# Fitting a minibinder to a DnaA C-terminal domain

How do you hold on to a surface where greasy side chains lie among charged groups, amides and exposed backbone? A binder has to cover the hydrocarbon while replacing the hydrogen bonds that the polar groups would otherwise make with water. That was the problem posed by our target, a chromosomal replication initiator DnaA C-terminal domain-containing protein from a Flavobacteriaceae bacterium. Every structure and outcome you will meet here was computed rather than measured.

Here is the target: MTNNLYLNVGYLNDKDGKAQQEMTQKKALAITKERVKLMGYNWNELKSAKRHRHLTDMRKVVCSYLYDNRWTFPQIGKLLKMDHSSAIYHRRTFNELLQTDDQIQTLWLQFKNIQ

And here is the starting design, a 94-residue minibinder: QKKSKEEAEKLLKSLSLQQLAALFRILLFMIDTGEDFEEAIANDPNFAKSKISKEQLKKLAEAAKSQGPKEFFRIVQQEIIKKIKEYIDSNSSQ

The predicted pose of the binder on its target:
Amino acid sequence: MTNNLYLNVGYLNDKDGKAQQEMTQKKALAITKERVKLMGYNWNELKSAKRHRHLTDMRKVVCSYLYDNRWTFPQIGKLLKMDHSSAIYHRRTFNELLQTDDQIQTLWLQFKNIQ
Amino acid sequence: QKKSKEEAEKLLKSLSLQQLAALFRILLFMIDTGEDFEEAIANDPNFAKSKISKEQLKKLAEAAKSQGPKEFFRIVQQEIIKKIKEYIDSNSSQ
């Protein structure tokens, strides 16, 4: 089997682009885990089935941040142990609450500025 | 009383942004569950990492009881916003 130079060049370019996307996603996850830890949250509780508002509010922050950093909703859902329709709902609800809700506004302000 | 509120604000002003964030999470947990301040702290393994001293915790608990949970929550929230604004202003103004 002989490899074509054009096929090798094309494959390398696709591989580099995918590697950059994965690096961006990995960096965003690391930042997210560190910031929620600094804010006093337990990552495993965020992935749990617990429905307390302080956890669901932080899940909204995490869904929105990761989505803004190249994560897809199915990927976010797998990460947080929810289906992707729930991740979509959390993103949309975050955008609505950010305009009117003091708690979400304070959490987002902290998340953006902690450290 | 206004004196009690001012004492709480002075104590909160001495806390770091990370310490205020950990405190804010505890207050949200209290609102969600109905637990008092001491129970919420005892049940939160991550709060110990905040490095808030036992003396500071006692004063915070007294302030929370004196002000009531809703007013104390508002005071903490105001200090968080103020401290973040000061951080942003000090890093961007010339």

The binder met the target mainly through its helices 2 and 6. Each trial made one mutation in the current lead, the best design up to that point.

## Gln18 to Arg

Against the starting design, the predicted binding outcome for Gln18 to Arg was a gain. On binder helix 2, glutamine had rested against the target's Leu38. Arginine kept that contact, reached target Ile114 and hydrogen-bonded to the backbone of Gln115. Its length and hydrogen-bond donors probably made the difference, and this variant became the current lead.

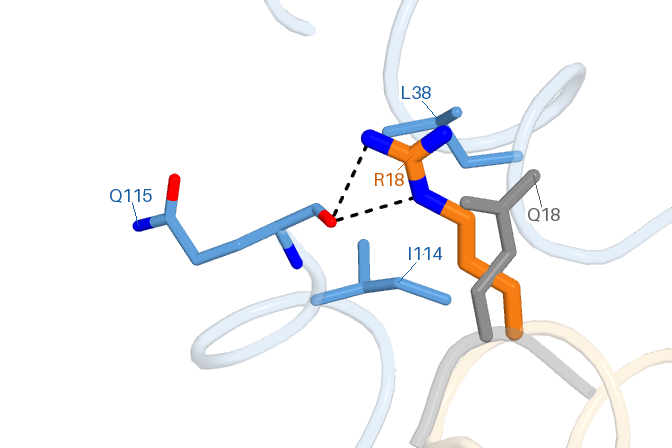
Gln18 to Arg beside target Leu38, Ile114 and Gln115, with the old side chain gray, the new one orange and target residues blue. Each close-up shows one of several predicted models, with close polar atoms joined by dashes; the text counts only contacts that most of the models share.

## Thr33 to Glu

The Thr33 to Glu mutation sharply reduced predicted affinity. Threonine, on helix 2, had only grazed target His52, whereas glutamate leaned on it and formed a hydrogen bond. Elsewhere, though, binder Leu28 lost target Leu107, and binder Ile84 lost target Gln110. These changes hardly explain so large a drop, but notice that a new hydrogen bond guaranteed nothing.

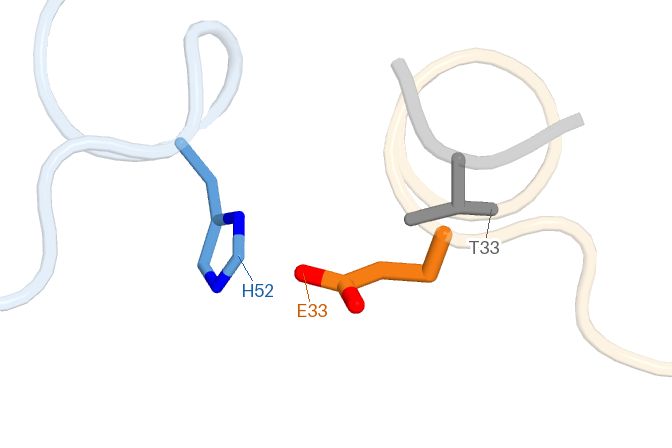
Thr33 to Glu, with target His52.

## Leu17 to Asn

The Leu17 to Asn variant was predicted to bind about as strongly as the current lead. This helix 2 leucine had brushed target Asn113 and Ile114, and asparagine made no lasting contact. Apparently there was little to lose, and leucine stayed.

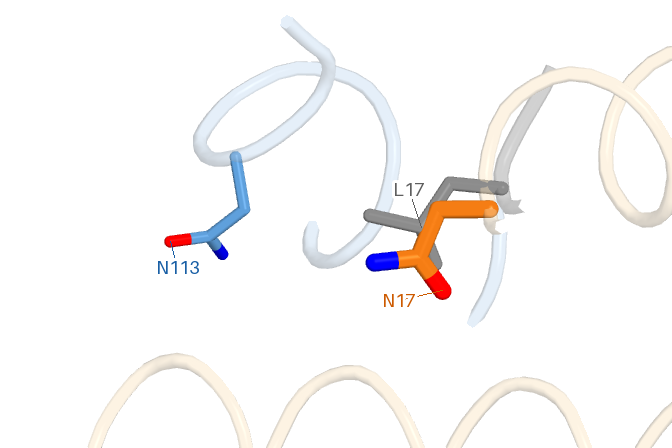
Leu17 to Asn, with target Asn113.

## Arg18 to Glu

For Arg18 to Glu, the computed binding outcome was a loss. Glutamate still touched target Leu38 but gave up Ile114 and the Gln115 backbone. Like the original glutamine, it is shorter than arginine, and its carboxylate cannot donate a hydrogen bond, which plausibly accounts for the result.

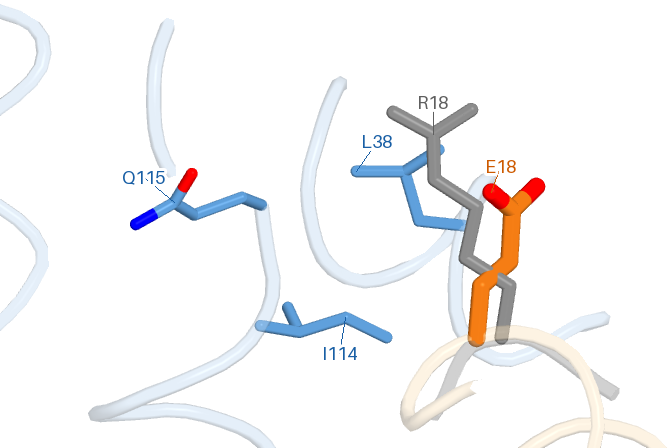
Arg18 to Glu, with target Leu38, Ile114 and Gln115.

## Arg25 to Met

Changing Arg25 to Met greatly weakened modelled affinity. From helix 2, arginine had hydrogen-bonded to the backbone of target Gly40 and lain against Gly40, Tyr41 and His54. The methionine variant could not be placed reliably on the target. Methionine offers a long chain but no donor, so the polar tip was probably an anchor.

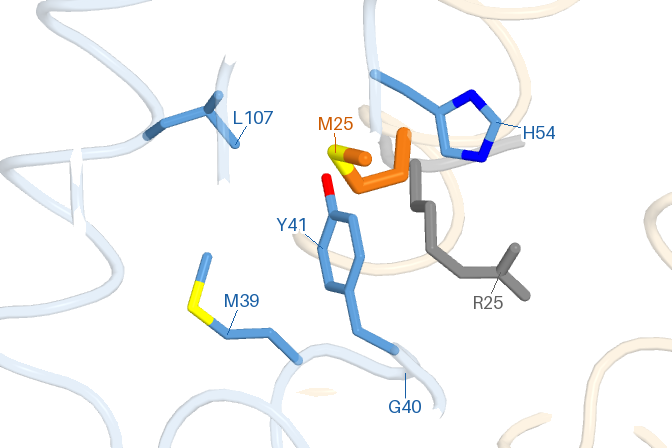
Arg25 to Met, laid onto the earlier design's pose, with target Met39, Gly40, Tyr41, His54 and Leu107.

## Ala21 to Leu

With Ala21 changed to Leu, the binder was expected to bind far less strongly than the current lead. Alanine had nestled against target Met39 from helix 2, and with leucine the binding arrangement became uncertain. The likely reason is that the larger side chain had no room.

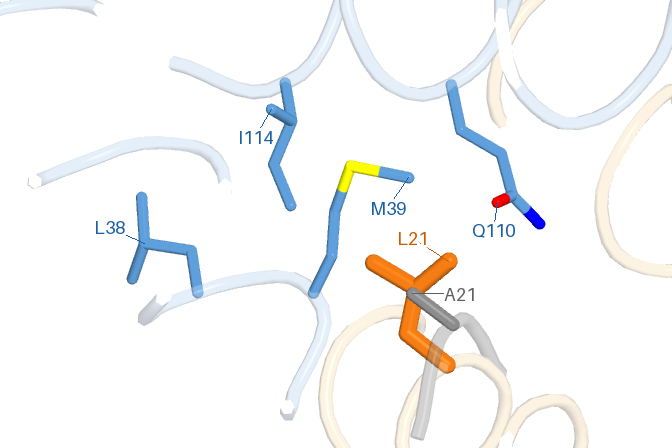
Ala21 to Leu, with target Leu38, Met39, Gln110 and Ile114.

## Tyr87 to Ile

The predicted outcome for Tyr87 to Ile, compared with the current lead, was a wash. On helix 6, tyrosine had skimmed target Gln115, and isoleucine skimmed Asn113 instead. One faint contact replaced another, and tyrosine was retained.

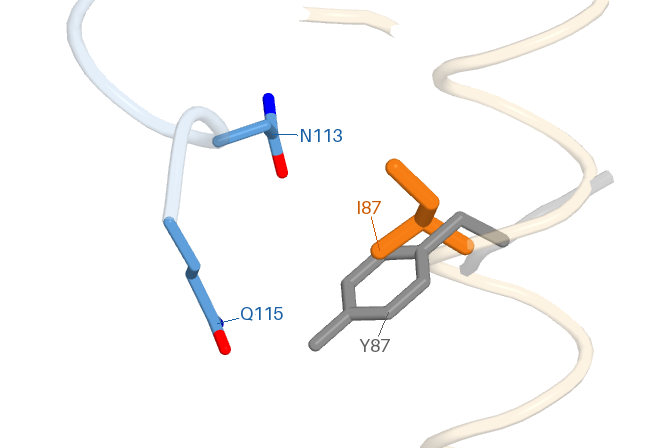
Tyr87 to Ile, with target Asn113 and Gln115.

## Ile88 to Leu

Next door, Ile88 to Leu was essentially neutral for computed affinity. Both isomers only just reached target Asn113, so the position of the branch seemed unimportant at this fringe. The current lead was unchanged.

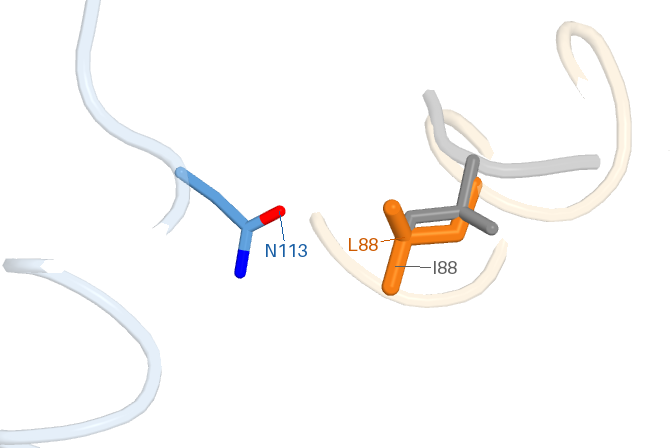
Ile88 to Leu, with target Asn113.

## Ile80 to Met

The Ile80 to Met variant was modelled as binding much more weakly than the current lead. Both side chains sat against target Thr106 and Gln110 from helix 6, so the contacts leave this unexplained. Perhaps the compact, branched isoleucine fitted in a way that flexible methionine could not.

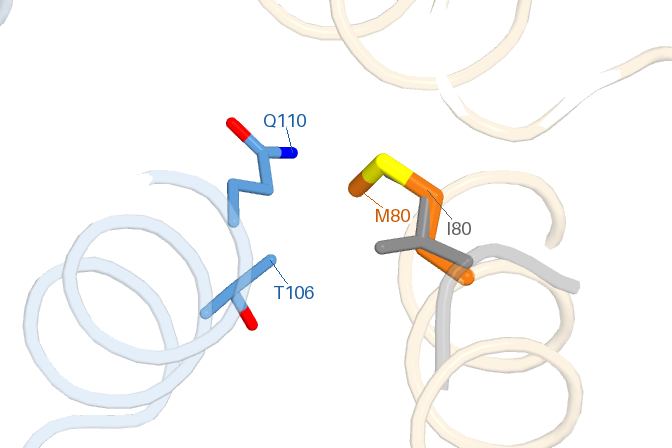
Ile80 to Met, with target Thr106 and Gln110.

## Asp32 to Asn

For Asp32 to Asn, the predicted binding outcome was a heavy loss. This helix 2 aspartate had hydrogen-bonded to the backbone of target Arg53 and His54. Asparagine stayed against Arg53 but lost those bonds, and binder Leu28 slipped off target Leu107. The two residues are nearly the same size, which suggests that the backbone NH groups needed the carboxylate, a charged and stronger acceptor.

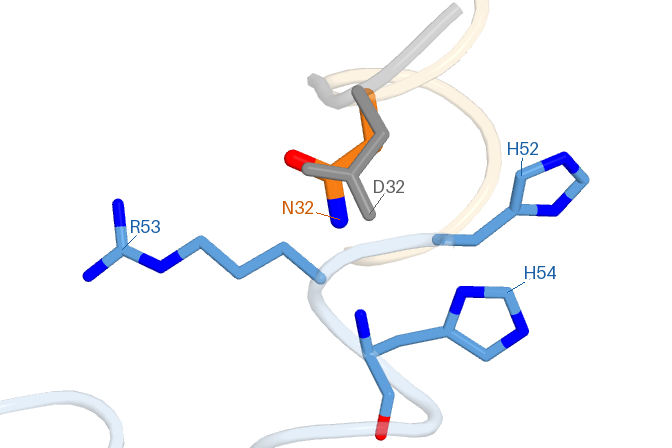
Asp32 to Asn, with target His52, Arg53 and His54.

## Ile84 to Ser

The Ile84 to Ser mutation lowered predicted affinity. From helix 6, isoleucine had spanned target Leu109, Gln110 and Asn113, while serine reached only Leu109. Binder Asn46 gained a hydrogen bond to the target's Gly40 backbone, but that apparently could not repay the lost hydrophobic coverage.

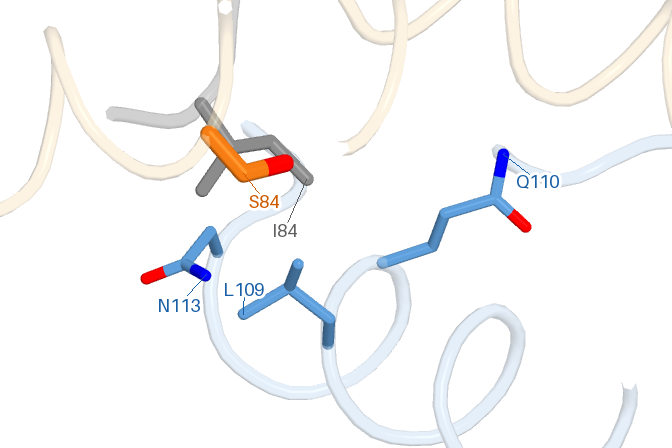
Ile84 to Ser, with target Leu109, Gln110 and Asn113.

## Phe73 to Arg

The Phe73 to Arg variant was computed to bind more strongly than the current lead. Phenylalanine, on helix 6, had lain against target Gln103, whereas arginine formed a salt bridge with Asp102. A positive charge presumably suited this polar, acidic spot better than a ring did. The mutation was carried forward alongside Arg18.

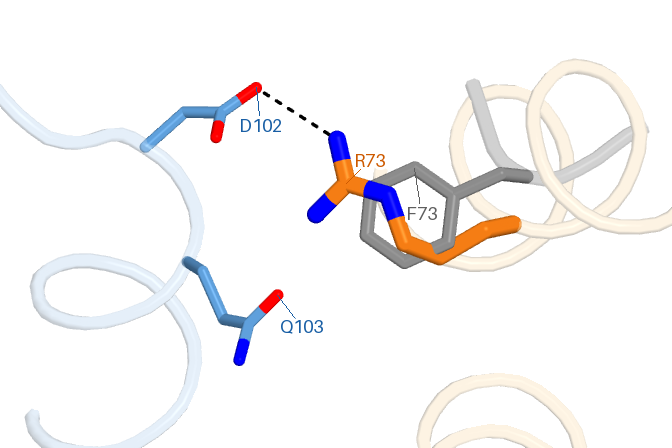
Phe73 to Arg, with target Asp102 and Gln103.

## Phe24 to His

Against this new lead, the modelled binding outcome for Phe24 to His was a loss. The helix 2 phenylalanine had covered target Thr106 and Leu107. Histidine kept only Thr106, and binder Ile80 lost its own contact with that threonine. A smaller, more polar ring was probably a poorer partner for leucine.

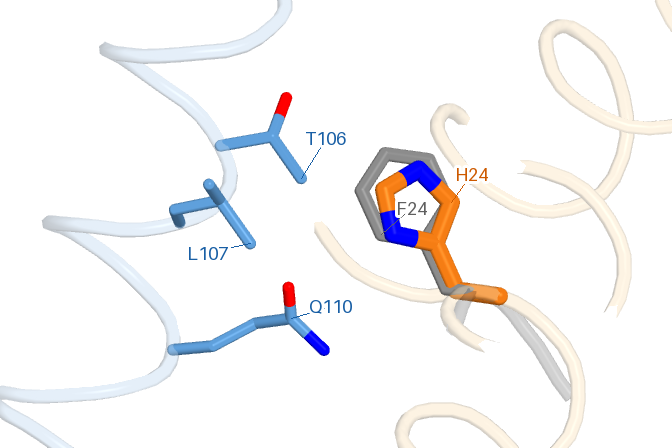
Phe24 to His, with target Thr106, Leu107 and Gln110.

## Ala21 to Gly

Ala21 to Gly cut predicted affinity steeply. Where alanine had fitted against target Met39, glycine barely reached Met39 and Gln110. Removing the methyl probably left a gap, and glycine also tends to destabilize helices. Put this beside the leucine trial, and the space looks sized for a methyl group.

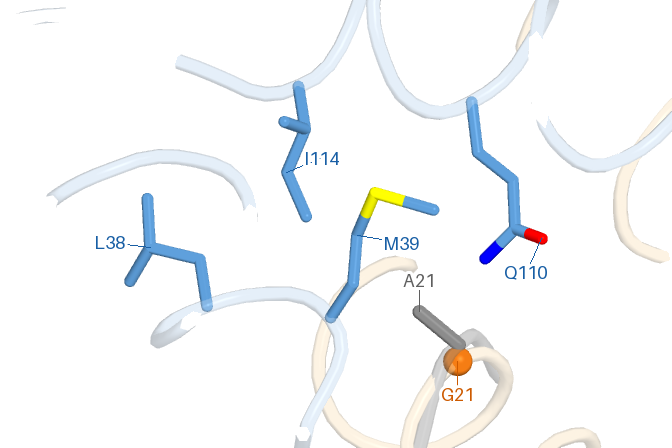
Ala21 to Gly, with target Leu38, Met39, Gln110 and Ile114.

## Phe29 to Lys

The Phe29 to Lys variant was expected to bind more strongly than the current lead. Both side chains lay against target His54 from helix 2, and the new contact came elsewhere, between binder Asn46 and target Asn42. Lysine may have preserved the packing while presenting a friendlier tip to water, though the contacts do not settle it. This became the current lead.

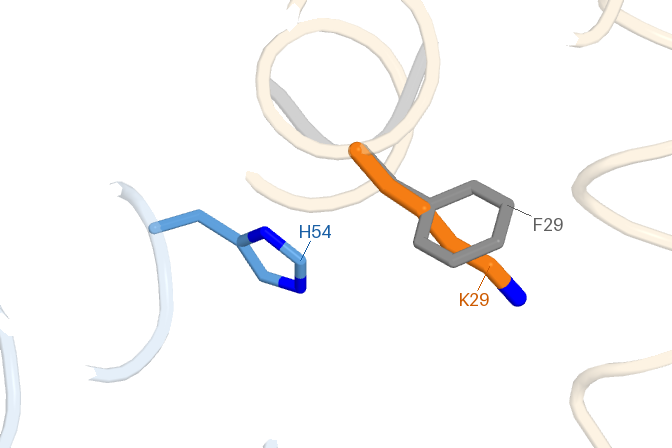
Phe29 to Lys, with target His54.

## Ile81 to Val

For Ile81 to Val, the predicted binding outcome was about even with the current lead. Either residue reached target Leu109 from helix 6, so the extra carbon seemed dispensable, although binder Gln77 lost its hold on target Asp102. Isoleucine was kept.

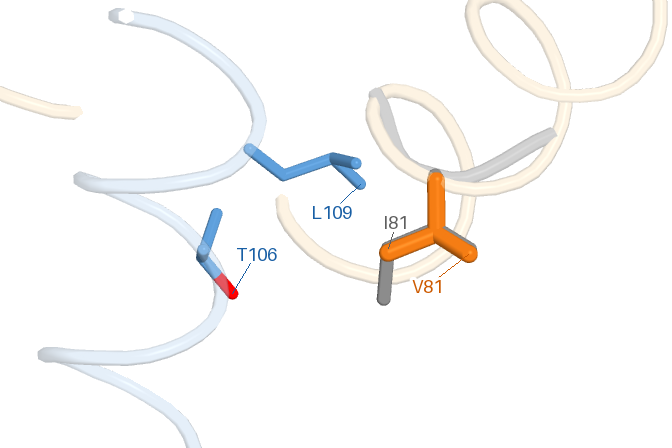
Ile81 to Val, with target Thr106 and Leu109.

## What this target wants from a binder

The best design combined Gln18 to Arg, Phe73 to Arg and Phe29 to Lys. It was predicted to bind far better than the starting design, with a confidently modelled interface.

Here is its sequence: QKKSKEEAEKLLKSLSLRQLAALFRILLKMIDTGEDFEEAIANDPNFAKSKISKEQLKKLAEAAKSQGPKEFRRIVQQEIIKKIKEYIDSNSSQ

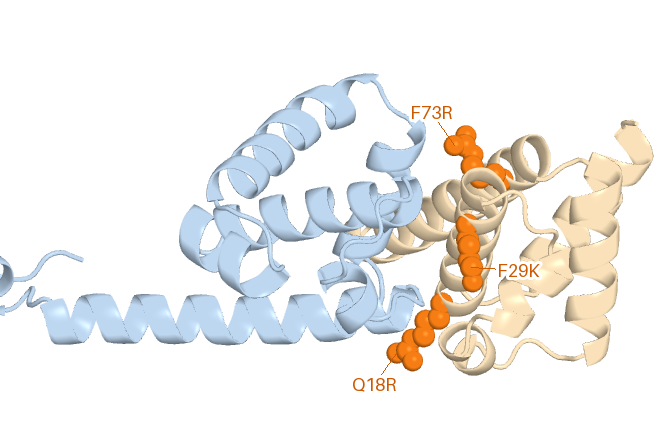
The whole final complex, with the target pale blue, the binder pale orange and side chains that differ from the start as orange spheres.

So what should you take away? For the target's exposed backbone, the predictions favored well-matched polar partners: binder Arg18 at Gln115, Arg25 at Gly40, and Asp32 at Arg53 and His54. They also favored positive charge near target Asp102, which formed salt bridges with binder Arg73 and the original Arg74 in the final model. Binder Gln77 hydrogen-bonded nearby, though it was never varied. Against target His54, lysine was preferred to phenylalanine at binder position 29.

For packing, the predictions favored alanine at binder position 21 against target Met39, phenylalanine at 24 over Thr106 and Leu107, and isoleucine at 80 and 84 along the helix bearing Gln110. Binder positions 17, 81, 87 and 88 tolerated the changes tried.

What they disfavored was resizing Ala21, removing the charge from Arg25 or Asp32, placing glutamate at 18 or 33, or trading those packing residues for polar or more flexible ones. All the retained mutations added positive charge, but each did so in its own setting, so read them as predictions about particular positions.